The target was a protein-tyrosine-phosphatase from Bacteroidota.

Target sequence: MFSFFRKKSTAPQVDFSAVATDMHSHLIPGIDDGAKTIEDSIALIKELHALGYKKFITTPHIMSDFYRNTPETILGGLEQVREAIKAENIPVTIDAAAEYYLDDGFIHKLEEEKLLTIGENNHLLFEISYVNAPDNLMEVIFRMQVLGYKPIMAHPERYPFWGNNFDFYGSLRDQGVLLQLNVNSLSGYYGPDAKRIAEKLIEKEWVDLVGTDTHATKHIQALHRTVKEKSFRKVIEFNLLNKHL

Starting binder sequence: SAKEFIFYLKYMLQGFPPDSGEFKIVVYQIYKKFFKDGESSSDYDFSELGLDPDSITFEEFLDFVRKVQGLQ

This is the structural model for those sequences.
């Protein structure tokens, strides 16, 4: 219908191939609020591959009150997914880490275990409460760093309590915290506040990684809208850590 | 007031699709803040909402929130 409007200068049709690695997703079946079956996992992986991804690092939840996953449950599920990928000849690779919820159980694990990290350089993906920032957030971040981890804060644009305190994002980066944007914030999937914060982070060039945070088909549907956003076209030109995982 | 808490719930949950696992997680975080972590709400009248802050379970609160969300 509007194909005859292609006279205006348009950027090339882009997909996620420029991002290279999707480093935030919930593709291991049955261990959190993401994929429920191996068939779900494979369907999601095929759709993400069709969008341009060839490499995945999937990050199931570890939350003491909800998702009591361990490296063993995550890595065991990873092998099921790898076997299914191989059986269907899907030309992708997948590794696993975790999305750690910053609770008291996390603090205990941080001191007593070797945590699952993204890539080969000890990048540790964590999230916090959507209701309140923890009082001890900066202390726990410092402790991660003392123990040799490089913290990545998941989806900073989705926390409502920092929208009017934007300088705080700058202080996180000054501390050495990497910021991982959920790309579906750019299309408004997570609401107008998350979209505004995400666009401001991009304007400041305060985005170190992007992730899909894929749980289900509806996140894939949102990605088809997200790739059309001007802000998406801008952020994929950054020197994202995704390109070096 | 009761209306203020309903507004707070709707505001906090607007970025979380009701059928998502994240919706349930955020409802749990709200539940802990107001009913488990000792934070009395002097600004909210939970009895007017039919909520007993001393005894409400997470499942009961989740049902209440879903009713607020899905009533219309």
């Amino acid at each position: 219908m509007f194909s005859f409007f292609r006279k205006k200068s348009t950027a090339p049709q882009v997909d996620f191939s420029a991002v290279a690695t999707d480093m935030h997703s919930h593709l291991i079946p049955g261990i959190d609020d993401g994929a429920k079956t191996i068939e779900d996992s494979i369907a999601l992986i095929k759709e993400l591959h069709a969008l341009g991804y060839k490499k995945f690092i999937t990050t199931p939840h570890i939350m003491s009150d909800f998702y009591r996953n361990t490296p063993e449950t995550i890595l065991g599920g990873l092998e099921q997914v790898r076997e299914a990928i191989k059986a269907e000849n899907i030309p992708v690779t997948i590794d696993a880490a975790a999305e750690y919820y910053l609770d008291d159980g996390f603090i205990h694990k941080l001191e007593e275990e070797k945590l699952l990290t993204i890539g080969e350089n000890n990048h540790l993906l964590f999230e916090i409460s959507y209701v309140n920032a923890p009082d001890n957030l900066m202390e726990v971040i410092f402790r991660m760093q003392v123990l040799g981890y490089k913290p990545i804060m998941a989806h900073p644009e989705r926390y409502p309590f920092w929208g009017n305190n934007f300088d705080f994002y700058g202080s996180l980066r000054d501390q050495g915290v990497l910021l991982q944007l959920n790309v579906n914030s750019l299309s408004g999937y997570y609401g107008p506040d998350a979209k505004r914060i995400a666009e401001k982070l991009i304007e400041k060039e305060w985005v170190d990684l992007v992730g899909t945070d894929t749980h289900a088909t509806k996140h894939i549907q949102a990605l088809h809208r997200t790739v059309k956003e001007k802000s998406f076209r801008k952020v994929i030109e950054f020197n994202l850590l995704n390109k070096h995982l | 007031s009761a209306k203020e808490f309903i507004f707070y719930l709707k505001y906090m949950l607007q970025g979380f699709p009701p059928d998502s696992g994240e919706f349930k997680i955020v409802v749990y975080q709200i539940y802990k803040k107001f009913f488990k972590d000792g934070e009395s709400s002097s600004d909210y009248d939970f009895s007017e909402l039919g909520l007993d802050p001393d005894s409400i379970t997470f499942e009961e609160f989740l049902d209440f929130v879903r009713k607020v969300q899905g009533l219309q």

All structures and outcomes described here were predicted computationally, and none was measured in the laboratory.

For the binder mutations G21N, Y28Q and Q29S, the predicted outcome was a large loss of affinity against the baseline, the best design so far and initially the starting binder. In the binder's second helix, G21 had grazed target D33, Y28 had hydrogen-bonded to target D65 and rested on F66, and Q29 had hydrogen-bonded to target Y101 and the Y130 backbone. The mutant had no reliable pose, perhaps because the smaller replacements at 28 and 29 could not reach these partners.

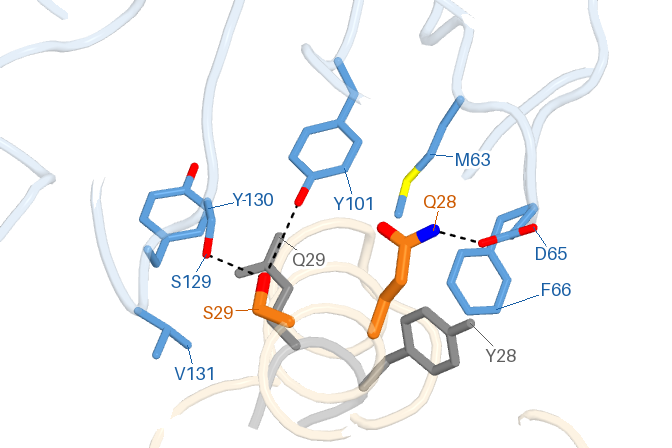
Q29S and Y28Q near target D65, F66, Y101 and Y130, with old side chains in gray, new ones in orange and target residues in blue. Dashes in these pictures mark polar contacts in a single prediction; only those that persist from model to model count as bonds in the text.

Predicted binding deteriorated after P17W, E22D and K32F. Loop residue W17 still lay against target Y189 and added a hydrogen bond to its backbone, while D22 preserved the salt bridge to target R158. F32, being uncharged, gave up the lysine's salt bridge to target D65, a plausible cost.

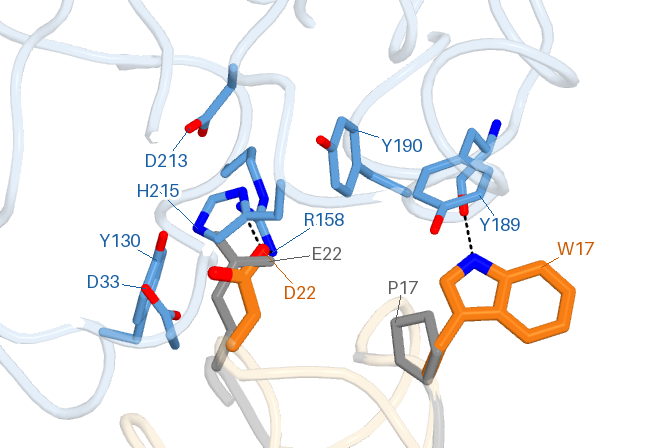
E22D and P17W with target R158 and Y189.

With M12K, F16I and E22M, the binder was expected to bind far more weakly than the baseline. These mutations put a charge where M12 had met target V131 and P160, removed the ring touching target Y130, and eliminated the acid paired with target R158. No dependable pose emerged to distinguish their effects.

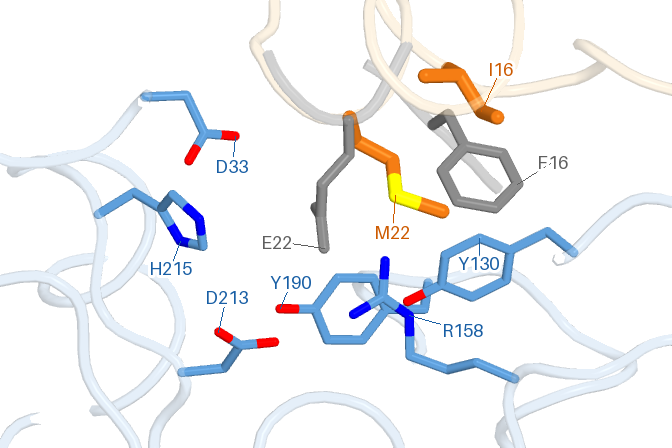
E22M and F16I with target Y130 and R158.

For I25M and Y28W, the prediction was essentially unchanged affinity, and the baseline was retained. M25 kept contact with target M63 and exchanged F66 for H61. W28 lost the hydrogen bond to target D65 but covered M63, D65 and F66, suggesting that a broad aromatic face could compensate.

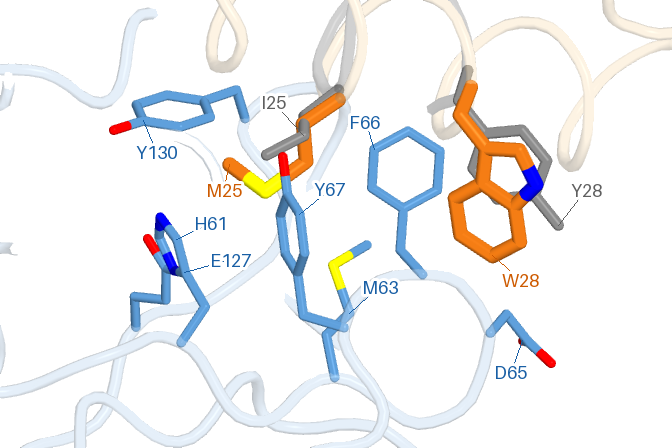
I25M and Y28W with target H61, M63, D65 and F66.

Modelled binding deteriorated sharply after D19N, I25L and Y28I, and the pose became uncertain. The binder's loop lost the charge that had paired with target K218, while both helical residues resting on target F66 changed shape. Hydrophobicity alone may have been insufficient at that surface.

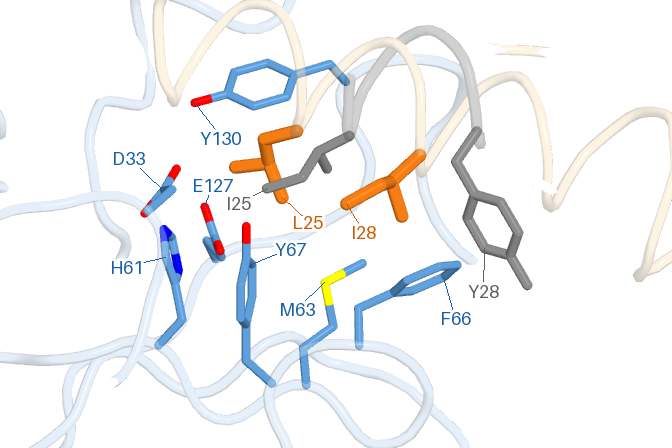
I25L and Y28I with target M63, F66 and Y67.

Carrying Y11D and M12F in its first helix, the binder was predicted to roughly match the baseline, which stayed in place. D11 made no lasting contact, forfeiting the tyrosine's hydrogen bond to target D193. F12 added target Y130 to the methionine's contacts with V131 and P160, possibly offsetting that loss.

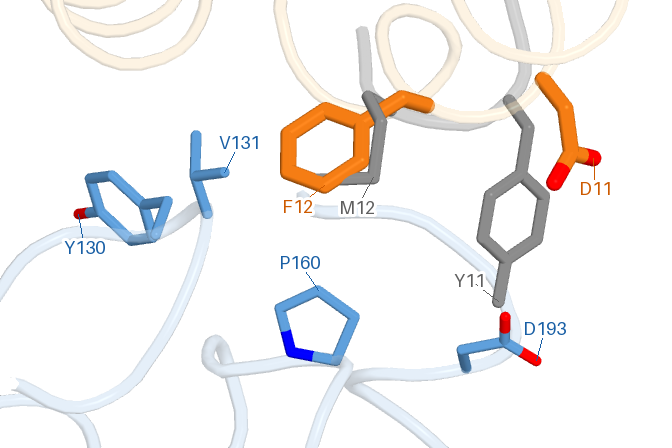
M12F and Y11D with target Y130, V131, P160 and D193.

For Q29I and I30F, the computed outcome was a large loss of affinity. F30 sat more firmly on target V131 than the isoleucine had, and I29 touched target Y101 and V131. A hydrocarbon side chain could not reproduce the hydrogen bonds of the glutamine amide, however, which probably outweighed the added packing.

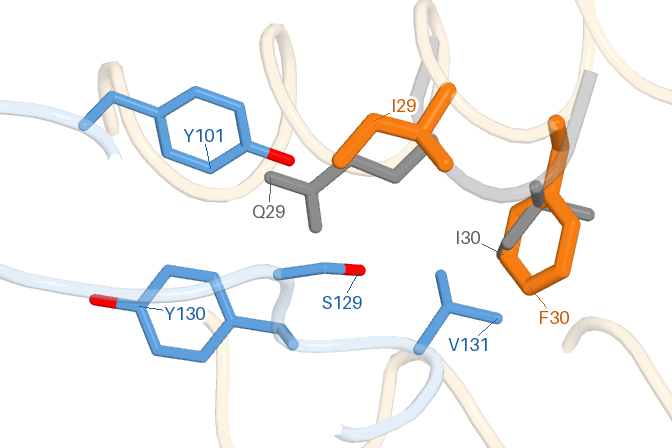
Q29I and I30F with target Y101, Y130 and V131.

Predicted binding fell steeply after M12E and E22S. E12 only brushed target Y130, V131 and P160, a largely nonpolar patch likely to disfavor a charge. S22 reduced the salt bridge with target R158 to a hydrogen bond. Either change could have been responsible.

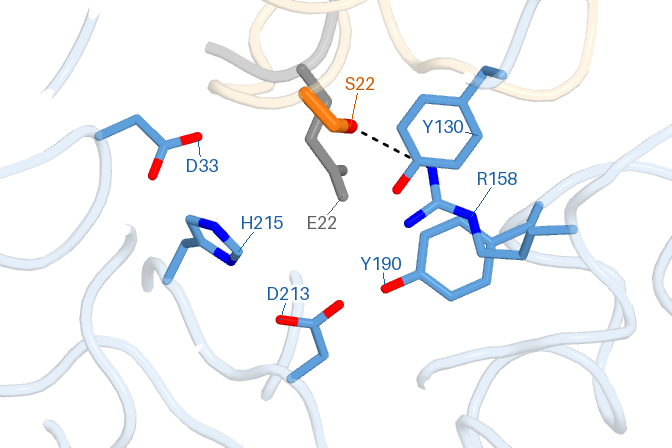
E22S with target Y130 and R158.

With Y28K and Q29N, the binder was expected to fall far below the baseline in affinity, and it could not be placed with confidence. Lysine could in principle pair with target D65 but offered no ring for F66. Asparagine kept the amide on a shorter arm, perhaps too short for target Y101 and Y130.

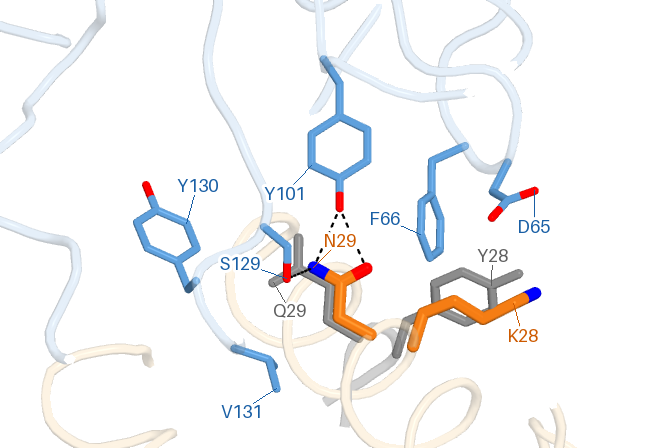
Q29N and Y28K with target D65, F66, Y101 and Y130.

For Y28H and Q29R, the prediction was again a large loss of affinity without a reliable pose. Histidine presented a smaller, more polar ring to target F66, and arginine brought bulk and charge to the site beside target Y101. Hydrogen-bonding capacity alone apparently did not suffice.

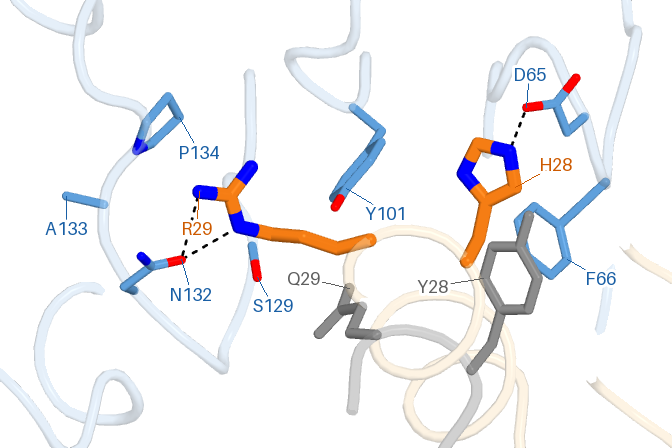
Q29R and Y28H with target D65, F66, Y101 and S129.

Modelled binding weakened after the loop mutations G15L, F16E and S20W. F16 had rested on target Y130, while G15 had lightly touched target R158 and Y190, and S20 target K218. None of the replacements held a contact, and a new hydrogen bond from the binder's P18 backbone to K218 seemingly did not compensate.

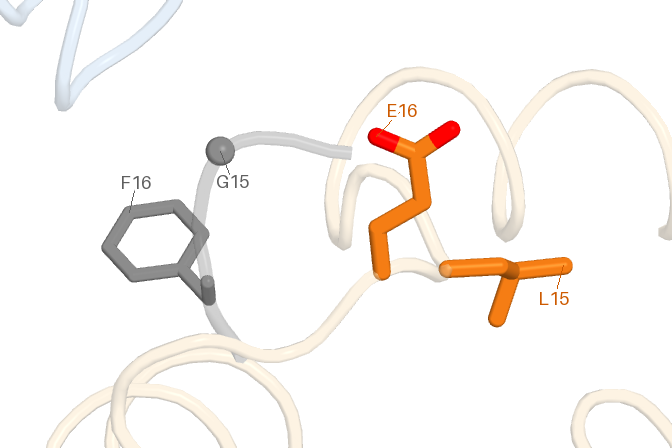
F16E and G15L, with the baseline binder superposed on the new pose and no target residue near enough to be drawn.

Carrying F16S and Q29F, the binder was predicted to bind far less well than the baseline, and its position was unresolved. Both original residues had engaged target Y130, one through packing and the other through a backbone hydrogen bond, so the mutant may have lost its hold on that residue altogether.

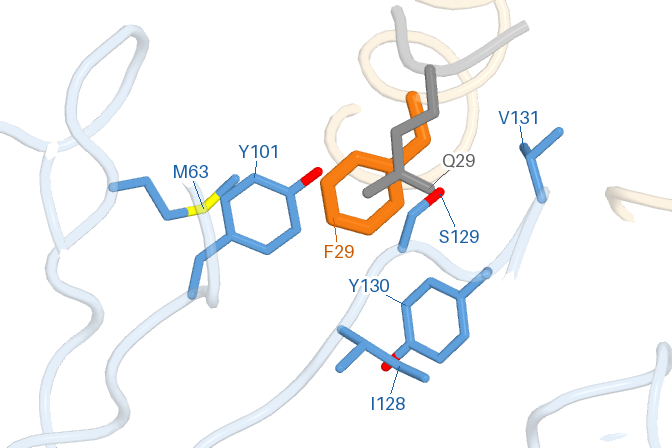
Q29F with target Y101, S129, Y130 and V131.

For D19T and Q29L, the computed outcome was a loss of affinity. T19 replaced the salt bridge to target K218 with a hydrogen bond. L29 touched target S129 but could not hydrogen-bond to Y101 or Y130, consistent with a requirement for the glutamine amide.

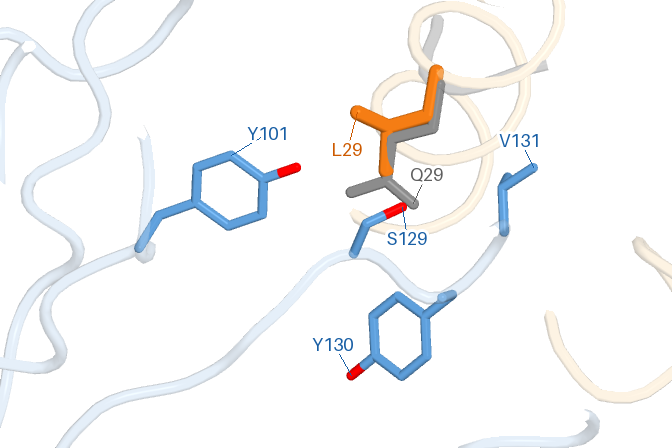
Q29L with target Y101, S129 and Y130.

Predicted binding improved after G15D and S20D, and this mutant became the baseline. In a loop where glycine and serine had made only glancing contacts, D15 settled against target Y190 and D20 formed a salt bridge with target K218, despite lying near the acidic D33. Binder E22 also gained a hydrogen bond to target Y130. These contacts probably outweighed the repulsion, although the two mutations were not tested separately.

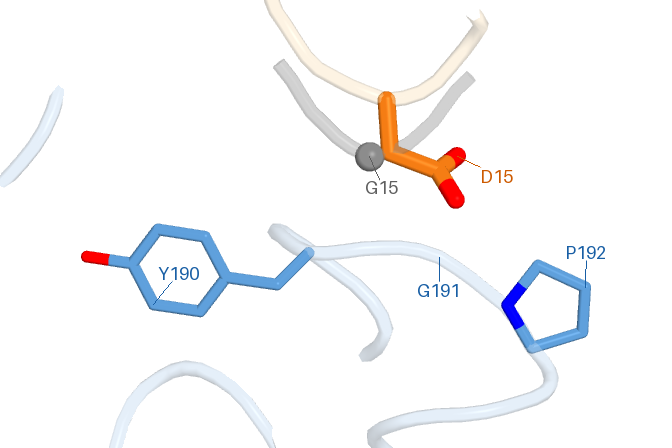
G15D with target Y190, G191 and P192.

With D19Y and K33Q added, the binder was expected to bind more weakly than the new baseline. D19 had by then only grazed target K218, and Y19 found no stable partner. Q33 stayed on target V131 and gained a hydrogen bond to N132. The cost may have arisen elsewhere, since binder M12 left V131 and binder E39 approached the like-charged target D135.

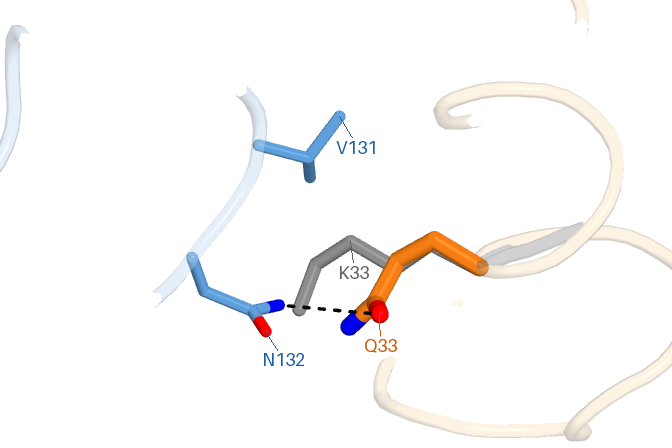
K33Q with target V131 and N132.

For M12N, Q14K and G21Q, the predicted outcome was a gain of affinity, and all three were carried forward. N12 maintained contact with target V131. K14 formed a salt bridge with target D193, where glutamine had made no lasting contact, and Q21 reached beyond the glycine to lie against target D33 and hydrogen-bond to Y67. Binder I30 took over from K33 on V131, and binder E22 no longer lay close to the acidic target D213. Together these changes presumably outweighed the new proximity of binder D15 to D193.

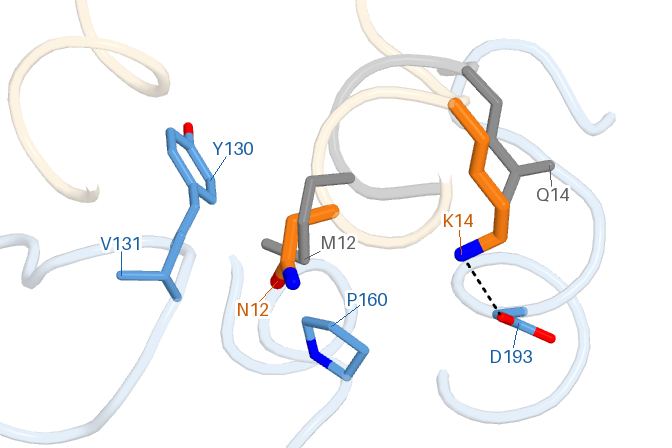
M12N and Q14K with target V131, P160 and D193.

Modelled binding deteriorated greatly after F16V, I25S and K33R, leaving no trustworthy pose. K33 had only skimmed target V131 and N132, so the likelier causes were the loss of the F16 ring from target Y130 and of the I25 side chain from target M63, F66 and Y67.

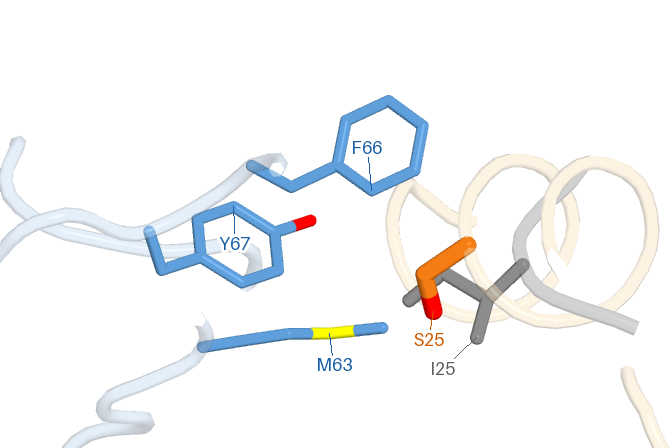
I25S with target M63, F66 and Y67.

The best design overall combined M12N, Q14K, G15D, S20D and G21Q. It had a confidently modelled interface and was predicted to bind far better than the starting binder.

Final binder sequence: SAKEFIFYLKYNLKDFPPDDQEFKIVVYQIYKKFFKDGESSSDYDFSELGLDPDSITFEEFLDFVRKVQGLQ

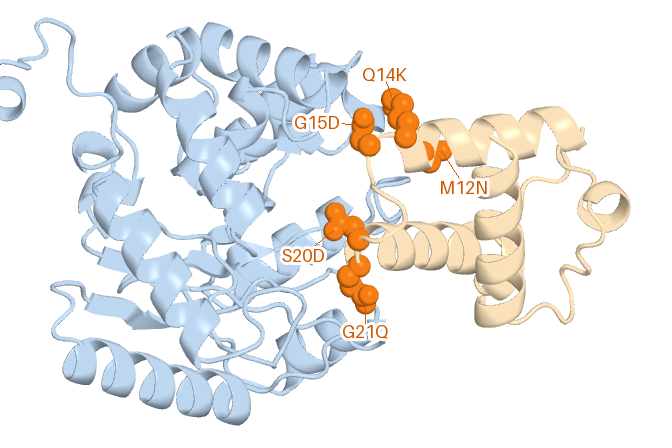
The final complex, with the target in pale blue, the binder in pale orange and the side chains that differ from the start as orange spheres.

The predictions favored a binder that preserved the core contacts of its second helix and adjoining loop. These called for glutamine at 29 to hydrogen-bond with target Y101 and the Y130 backbone, glutamate at 22 for target R158, and phenylalanine at 16 for target Y130, against which binder V26 also lay. Every mutant altered at 16, 22 or 29 fared worse, although each carried other mutations too. The target surface around M63 and F66 suited isoleucine at 25 and tyrosine at 28, with methionine and tryptophan tolerated as a pair.

The predicted gains came from polar side chains at previously underused positions: lysine at 14 for target D193, aspartate at 20 for target K218, and glutamine at 21 for target D33 and Y67. They arrived in combination with D15 and N12, so their individual contributions remained unknown. The predictions argued against a charge at 12, a small polar residue at 25, the loss of the large ring at 28, and any of the tested substitutes for Q29, even those that were similarly polar.